# Reshaping a Minibinder for a Mycolicibacterium Glyoxalase

A tryptophan set among prolines, in a loop near the end of the chain, is the most distinctive residue of this site on a glyoxalase from Mycolicibacterium. Facing it is a three-helix minibinder of 81 residues.

Target sequence: MSVRIEQIRLVTYRWEAMQRWWSALLNVDFTPVGARTAIAEGPSLCVVLEHSPITMNASSEVAGIATITVSASSVVTASATVDRLSAVGSAPLRATDDLSGIRVWFRDPDGCDVAIRLPFYPAVSNPLNTEVDPLHILDLLRTATPPEDGSNTFERRPPWQPRIRPQR

Starting binder: GPLSAAERAALRERIRGILRFILEHGREGFESPEEFRNASISARFNMTLYEEARAAAGDTTLSDAVREVRELYRRFLEFIR

Computed backbone of the complex, before any changes:
Amino acid sequence: MSVRIEQIRLVTYRWEAMQRWWSALLNVDFTPVGARTAIAEGPSLCVVLEHSPITMNASSEVAGIATITVSASSVVTASATVDRLSAVGSAPLRATDDLSGIRVWFRDPDGCDVAIRLPFYPAVSNPLNTEVDPLHILDLLRTATPPEDGSNTFERRPPWQPRIRPQR
Amino acid sequence: GPLSAAERAALRERIRGILRFILEHGREGFESPEEFRNASISARFNMTLYEEARAAAGDTTLSDAVREVRELYRRFLEFIR
Repeated sequence: MSVRIEQIRLVTYRWEAMQRWWSALLNVDFTPVGARTAIAEGPSLCVVLEHSPITMNASSEVAGIATITVSASSVVTASATVDRLSAVGSAPLRATDDLSGIRVWFRDPDGCDVAIRLPFYPAVSNPLNTEVDPLHILDLLRTATPPEDGSNTFERRPPWQPRIRPQR
Repeated sequence: GPLSAAERAALRERIRGILRFILEHGREGFESPEEFRNASISARFNMTLYEEARAAAGDTTLSDAVREVRELYRRFLEFIR
């Protein structure tokens, strides 16, 4: 048995934007629970937002949480989550690879860096992160979700063709 | 819904191609370290997607094709370690 985070409470000036952004991440709608409080209860994480007109943006110059990482349970879940974030205007800032998986980094409307982690099979330990091209990760994620017209993207995309060094 | 058997087989063949290419060319066969990293990420991503698709379909078959792609993947992980 271990301890896990069940709930976080975020204080924000950007009430509507933060609700939209975190709802997209969690795939759960916020419901009011007070005059300045709303809650999104996900299966693994509950987020409580408190509205305060006097709060400041996240900053590396102020002590606090620097980053949050959430794990996607599958490639398909990661793809759907990225799509929902895109629909609220949030695109990946960067991506990192630690061989055990990929983190795709976003920034919430308050300026907090939030990563979606996709674990790779099987897990491999590596203590160092390497920057990777987020556009390449987006392209891969698109192959995991069939188009809404029902076509199979695996069969319609050309084979992956790496750029190789000419032989000398 | 879960990928069909045909769709899983197509994905497996894509993975096999990626892995054979990486193991044949090594790091020095790519135009840049970035190209090698992208190929390696593609291999790990597609293998993860494949194993997820097998699990979602309840597919426990151990055909020669499944054994081969898993062995290629094991060799690839040792190669990039």

Every gain, loss or unchanged outcome below is a computed estimate, not a measurement, and so is every structure. Each candidate makes one or two replacements in the best binder so far, called the template, and is compared with it.

## E31F and I41Q

What happens when E31F is combined with I41Q?

Result: Predicted affinity is far lower. In the template, binder loop residue E31 forms a backbone hydrogen bond with target R163 and rests against R163 and I164, while I41 in helix 2 meets target I102 and V132. The candidate has no reliable docked structure. A polar glutamine may suit that greasy patch poorly, but the pair cannot isolate its effect.

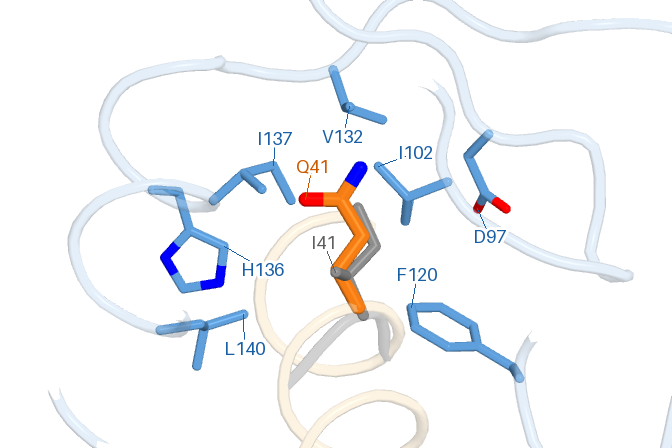
I41Q laid onto the template's pose, with the old side chain gray, the new one orange and target residues, including I102, V132 and H136, blue. Only one of the repeated predictions is pictured each time, with dashes for its possible hydrogen bonds; the text counts only contacts that most of the models share.

## E51T

How does E51T, in helix 2, fare?

Result: Predicted affinity is about the same, and the template stays. Binder E51 leans on target Y121, whereas the shorter threonine makes no lasting target contact, suggesting that this interaction contributes little.

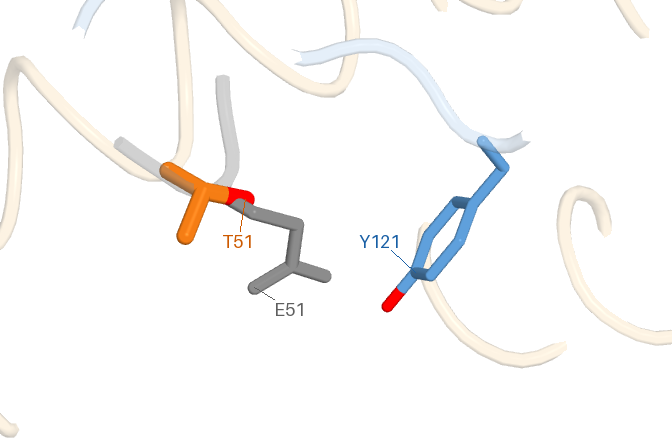
E51T beside target Y121.

## E31W

What does E31W do in the binder's loop?

Result: It is predicted to diminish binding sharply. Glutamate lies along target R163 and I164, but with tryptophan the binder cannot be placed with confidence. Both aromatics tried here appear in poor candidates, so an acid may be a better neighbour for the target's positive R163.

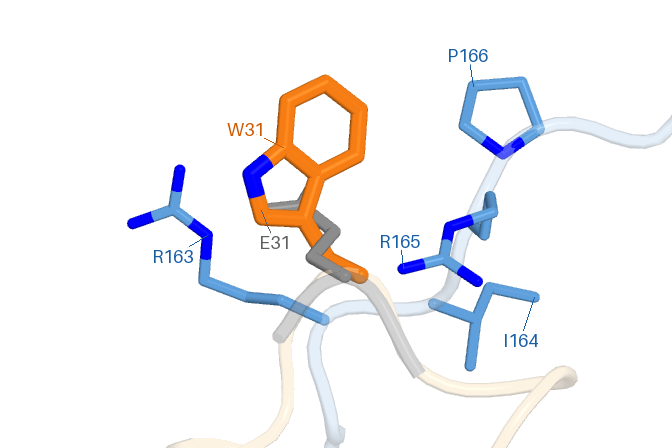
E31W laid onto the template's pose, near target R163, I164 and R165.

## E35W and F45E

What follows from making E35W and F45E in helix 2?

Result: The modelled interface deteriorates severely, leaving no dependable arrangement. In the template, E35 hydrogen-bonds to the backbone of target R163, and F45 nestles among target V75, L118, F120, L140 and L141. Burying a charge among those nonpolar groups is probably costly, though the tryptophan may also contribute.

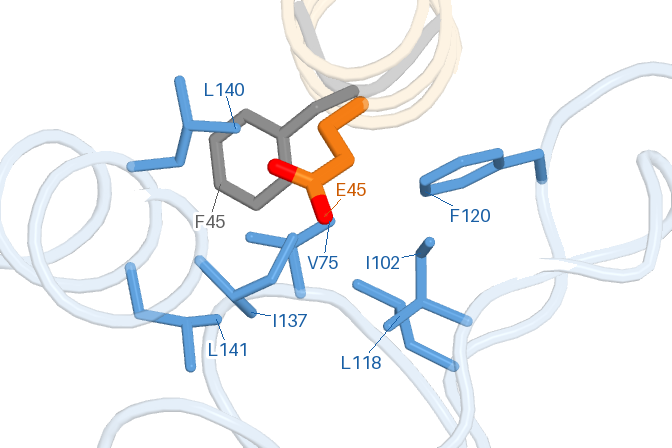
F45E laid onto the template's pose, among target V75, F120, L140 and L141.

## L3A and E52L

How does the binder respond to L3A with E52L?

Result: The pair is expected to hurt greatly. Binder L3, in the opening loop, touches target F154. Binder E52, in helix 2, lies against target S74 and V75 and hydrogen-bonds to the V75 backbone. A leucine side chain cannot make that bond, but without a trustworthy model of the complex the cause stays open.

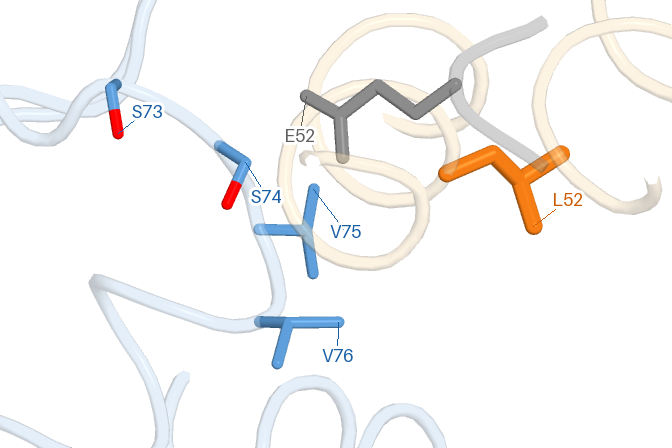
E52L laid onto the template's pose, beside target S74, V75 and V76.

## L3I and E52R

What about L3I and E52R at the same positions?

Result: Predicted affinity is again much lower, and no clear binding mode emerges. Isoleucine keeps the nonpolar character that meets target F154, while arginine puts a hydrogen-bond donor where glutamate accepts a bond from target V75. Losing binder E52 is a plausible common cause, although both candidates also alter L3.

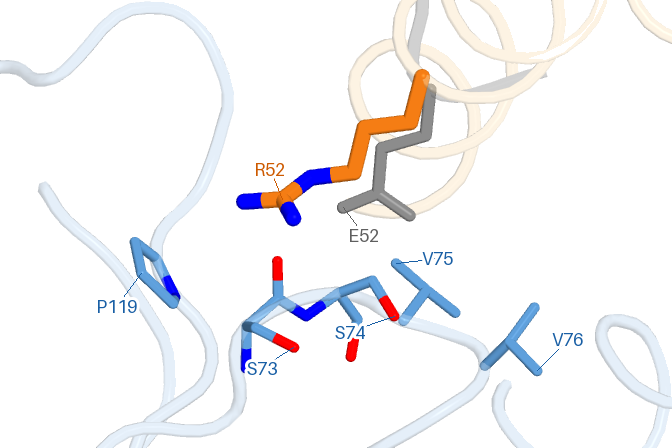
E52R laid onto the template's pose, near target S74, V75 and P119.

## L49Y

What is the effect of L49Y in helix 2?

Result: It is predicted to boost binding greatly, and this candidate becomes the template. Leucine contacts target V75, A144 and F154, while tyrosine contacts V75 and A144. The broad ring may fill the space between those helical residues better, but the contacts alone do not explain so large a gain.

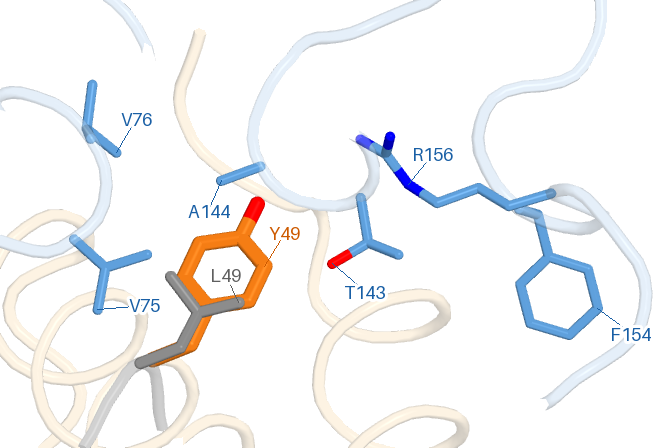
L49Y with target V75, A144 and F154.

## E7D

Does E7D, in helix 1, make a difference?

Result: The modelled interface is about as good as before, so the template keeps E7. Glutamate only grazes target F154, and aspartate sits near the similarly charged target E155. Any repulsion there appears to cost little.

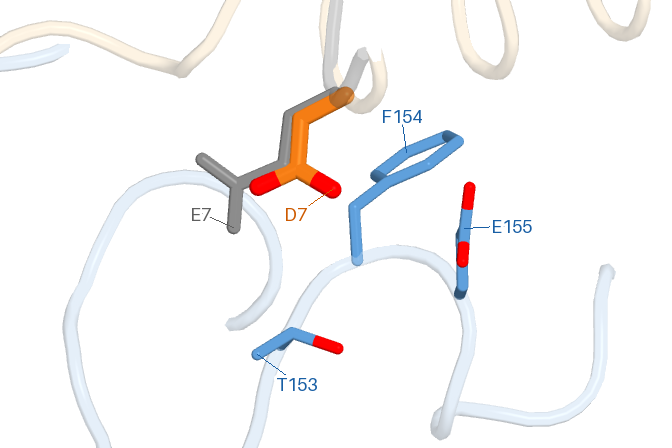
E7D near target T153, F154 and E155.

## Y49L and V69L

Where does Y49L together with V69L lead?

Result: The combination is predicted to diminish binding substantially. Binder L49 keeps target V75 and A144 and regains F154, while position 69 in helix 3 has no persistent target contact either way. Given the effect of L49Y alone, removing tyrosine is the likely cause. Touching more neighbours need not mean fitting better.

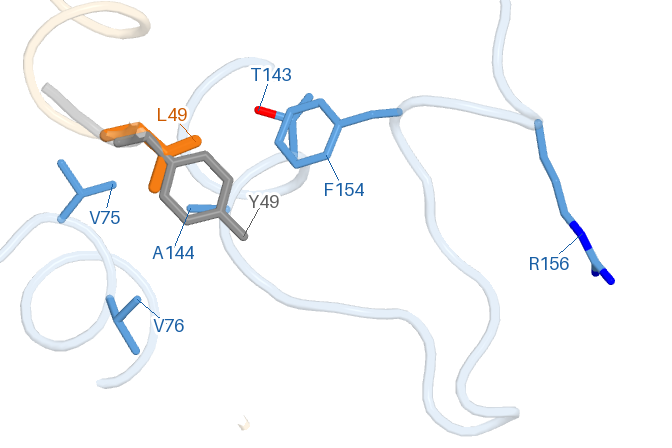
Y49L with target V75, A144 and F154.

## N38S and R44S

How do N38S and R44S, both in helix 2, perform?

Result: They are expected to hurt badly, and the binder's placement becomes uncertain. In the template, N38 lies against target H136 and W160, with its backbone hydrogen-bonded to H136. Binder R44 forms a salt bridge with target D97 and rests on I102 and F120. Serine is uncharged and probably too short to stand in, though either replacement could be responsible.

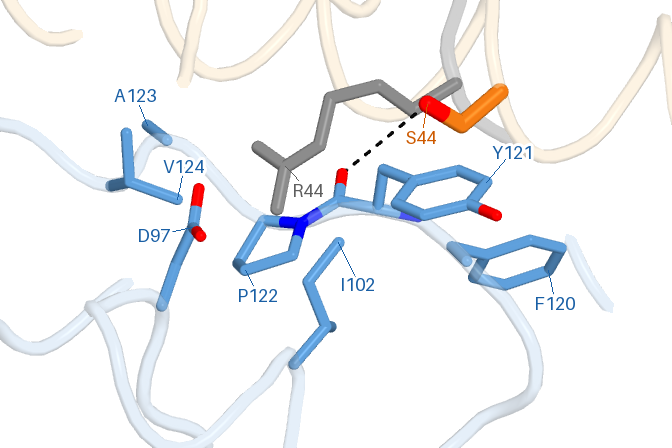
R44S with target D97, I102 and F120.

## Y49V

What comes of Y49V on its own?

Result: Predicted affinity is far lower. Valine touches target V75 and A144 just as tyrosine does, so the partners do not explain the drop. With leucine also trailing tyrosine, the position seems to favor something both aliphatic residues lack, perhaps the ring or its hydroxyl.

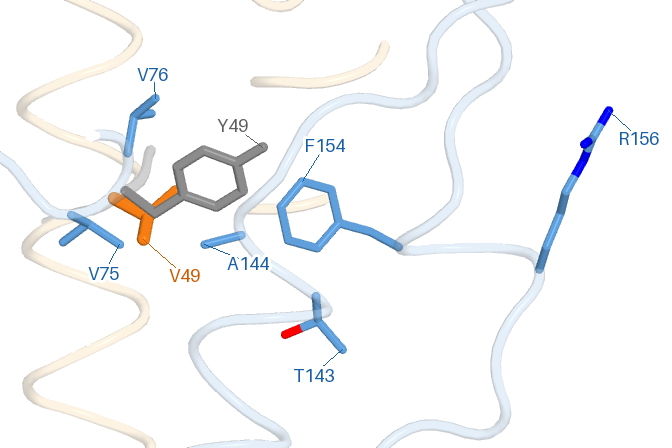
Y49V with target V75, T143 and A144.

## N46Y

How does N46Y affect the interface along helix 2?

Result: The modelled interface improves, and Y46 joins the template. Asparagine scarcely reaches target L140, whereas tyrosine settles against both L140 and F154, plausibly covering more nonpolar surface. Elsewhere, binder R14 gains a hydrogen bond to the backbone of target P158 and binder F21 meets target W160, while binder E35 loses its bond to target R163.

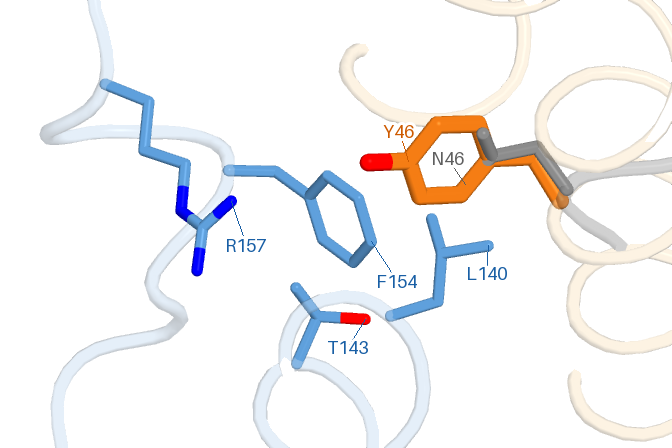
N46Y with target L140, T143 and F154.

## E7N and F45G

What do E7N and F45G do together?

Result: They are predicted to diminish binding. Binder N7 keeps the contact with target N152 and adds a hydrogen bond to it. Glycine, however, only skims the pocket of target V75, F120, L140 and L141 that phenylalanine fills. The vacated space probably outweighs the new bond, though neither replacement is tested alone.

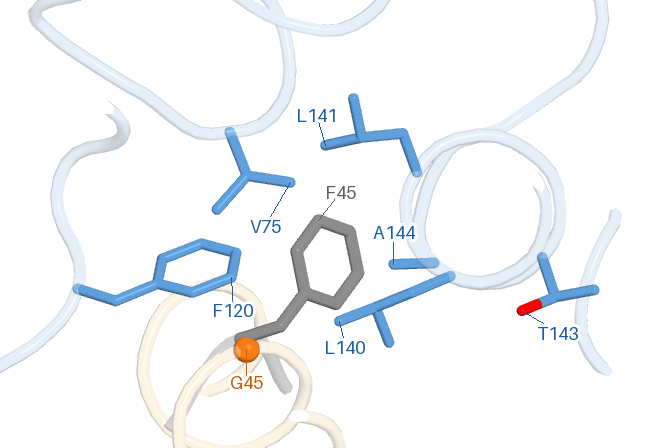
F45G among target V75, F120, L140 and L141.

## F21Y and T48A

What happens with F21Y in helix 1 and T48A in helix 2?

Result: Predicted affinity is higher, and both replacements are carried forward. Binder Y21 keeps target W160 and P162 but leaves I164, and binder A48 keeps target F120 but leaves V75 and P119. Meanwhile, binder E7 gains hydrogen bonds to target T153 and the F154 backbone. A subtle reseating may explain the gain, which cannot be assigned to either replacement.

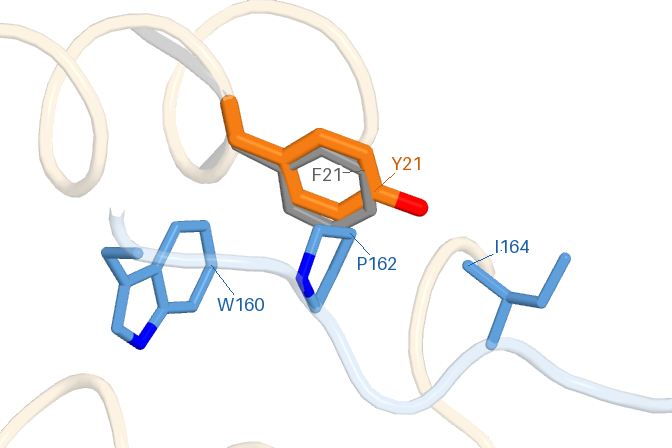
F21Y with target W160, P162 and I164.

## I18L

Does I18L, a swap of isomers in helix 1, matter?

Result: It is expected to hurt. Isoleucine rests on target W160, while leucine meets P162 instead. Binder E7 also loses its bonds to target T153 and F154. The different branching may shift helix 1, and new contacts, such as binder Y21 against target I164, apparently do not compensate.

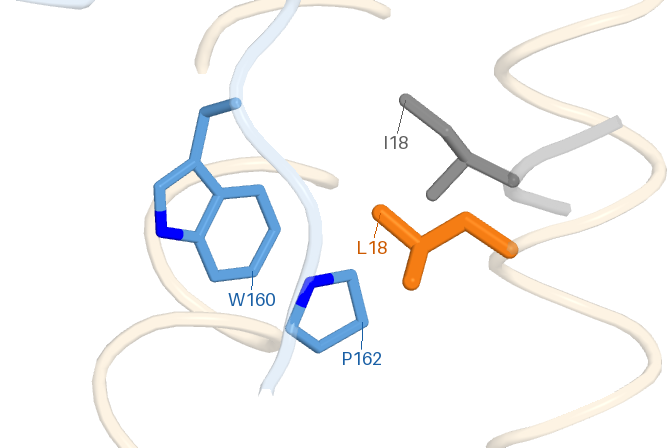
I18L beside target W160 and P162.

## I18F and A48V

How does I18F fare alongside A48V?

Result: The modelled interface deteriorates. Binder F18 touches target P162 as well as W160, and binder V48 adds target V75 to F120. Yet binder E7 again loses its bonds to target T153 and F154. As with I18L, a change at position 18 may disturb helix 1, although valine could share the blame.

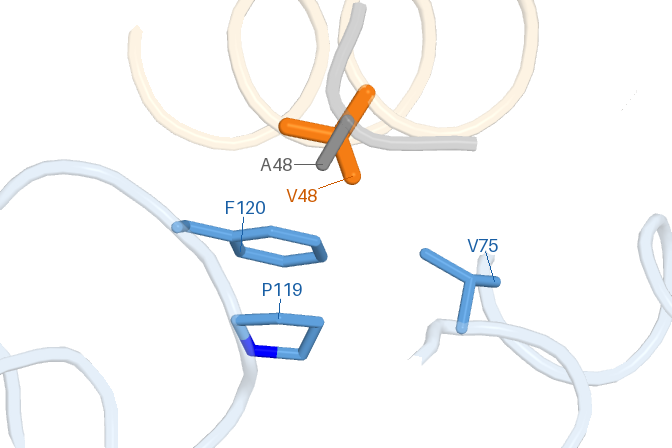
A48V with target V75, P119 and F120.

## The design with F21Y, N46Y, T48A and L49Y

The best design overall carries these four replacements. Its predicted affinity is far higher than the starting binder's, and its interface is modelled with confidence.

Final binder: GPLSAAERAALRERIRGILRYILEHGREGFESPEEFRNASISARFYMAYYEEARAAAGDTTLSDAVREVRELYRRFLEFIR

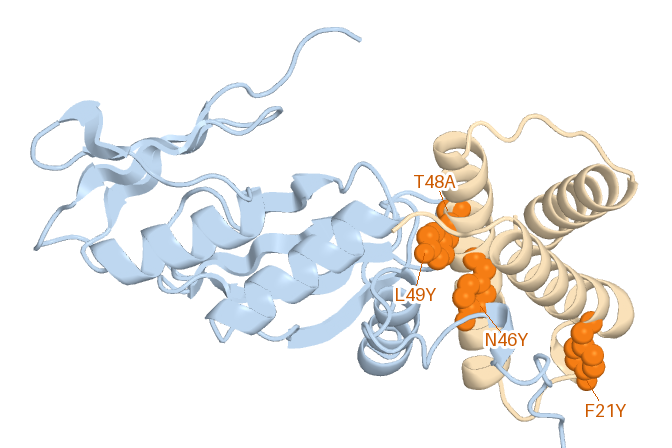
The whole final complex, with the target pale blue, the binder pale orange and side chains that differ from the start as orange spheres.

## What this target wants from a binder

The predictions favor an aromatic face on binder helix 2: F45 in the pocket of target V75, F120, L140 and L141, Y46 against target L140 and F154, and Y49 against target V75, A144 and F154. The two tyrosines have the clearest support, since each is predicted to help on its own. On helix 1, I18 and Y21 meet target W160, with Y21 favored in combination with a small A48.

Around this core, the models favor keeping charged partners: binder E31 with target R163, binder R44 with target D97, and binder E52 with the backbone of target V75 and V76. The evidence for R44 and E52, like that for nonpolar I41 and F45, comes only from paired replacements. Binder E51T and E7D appear tolerated.

The predictions argue against leucine or valine at binder position 49, aromatics at 31 and leucine at 18, and more tentatively against phenylalanine at 18 and an acid or glycine at 45.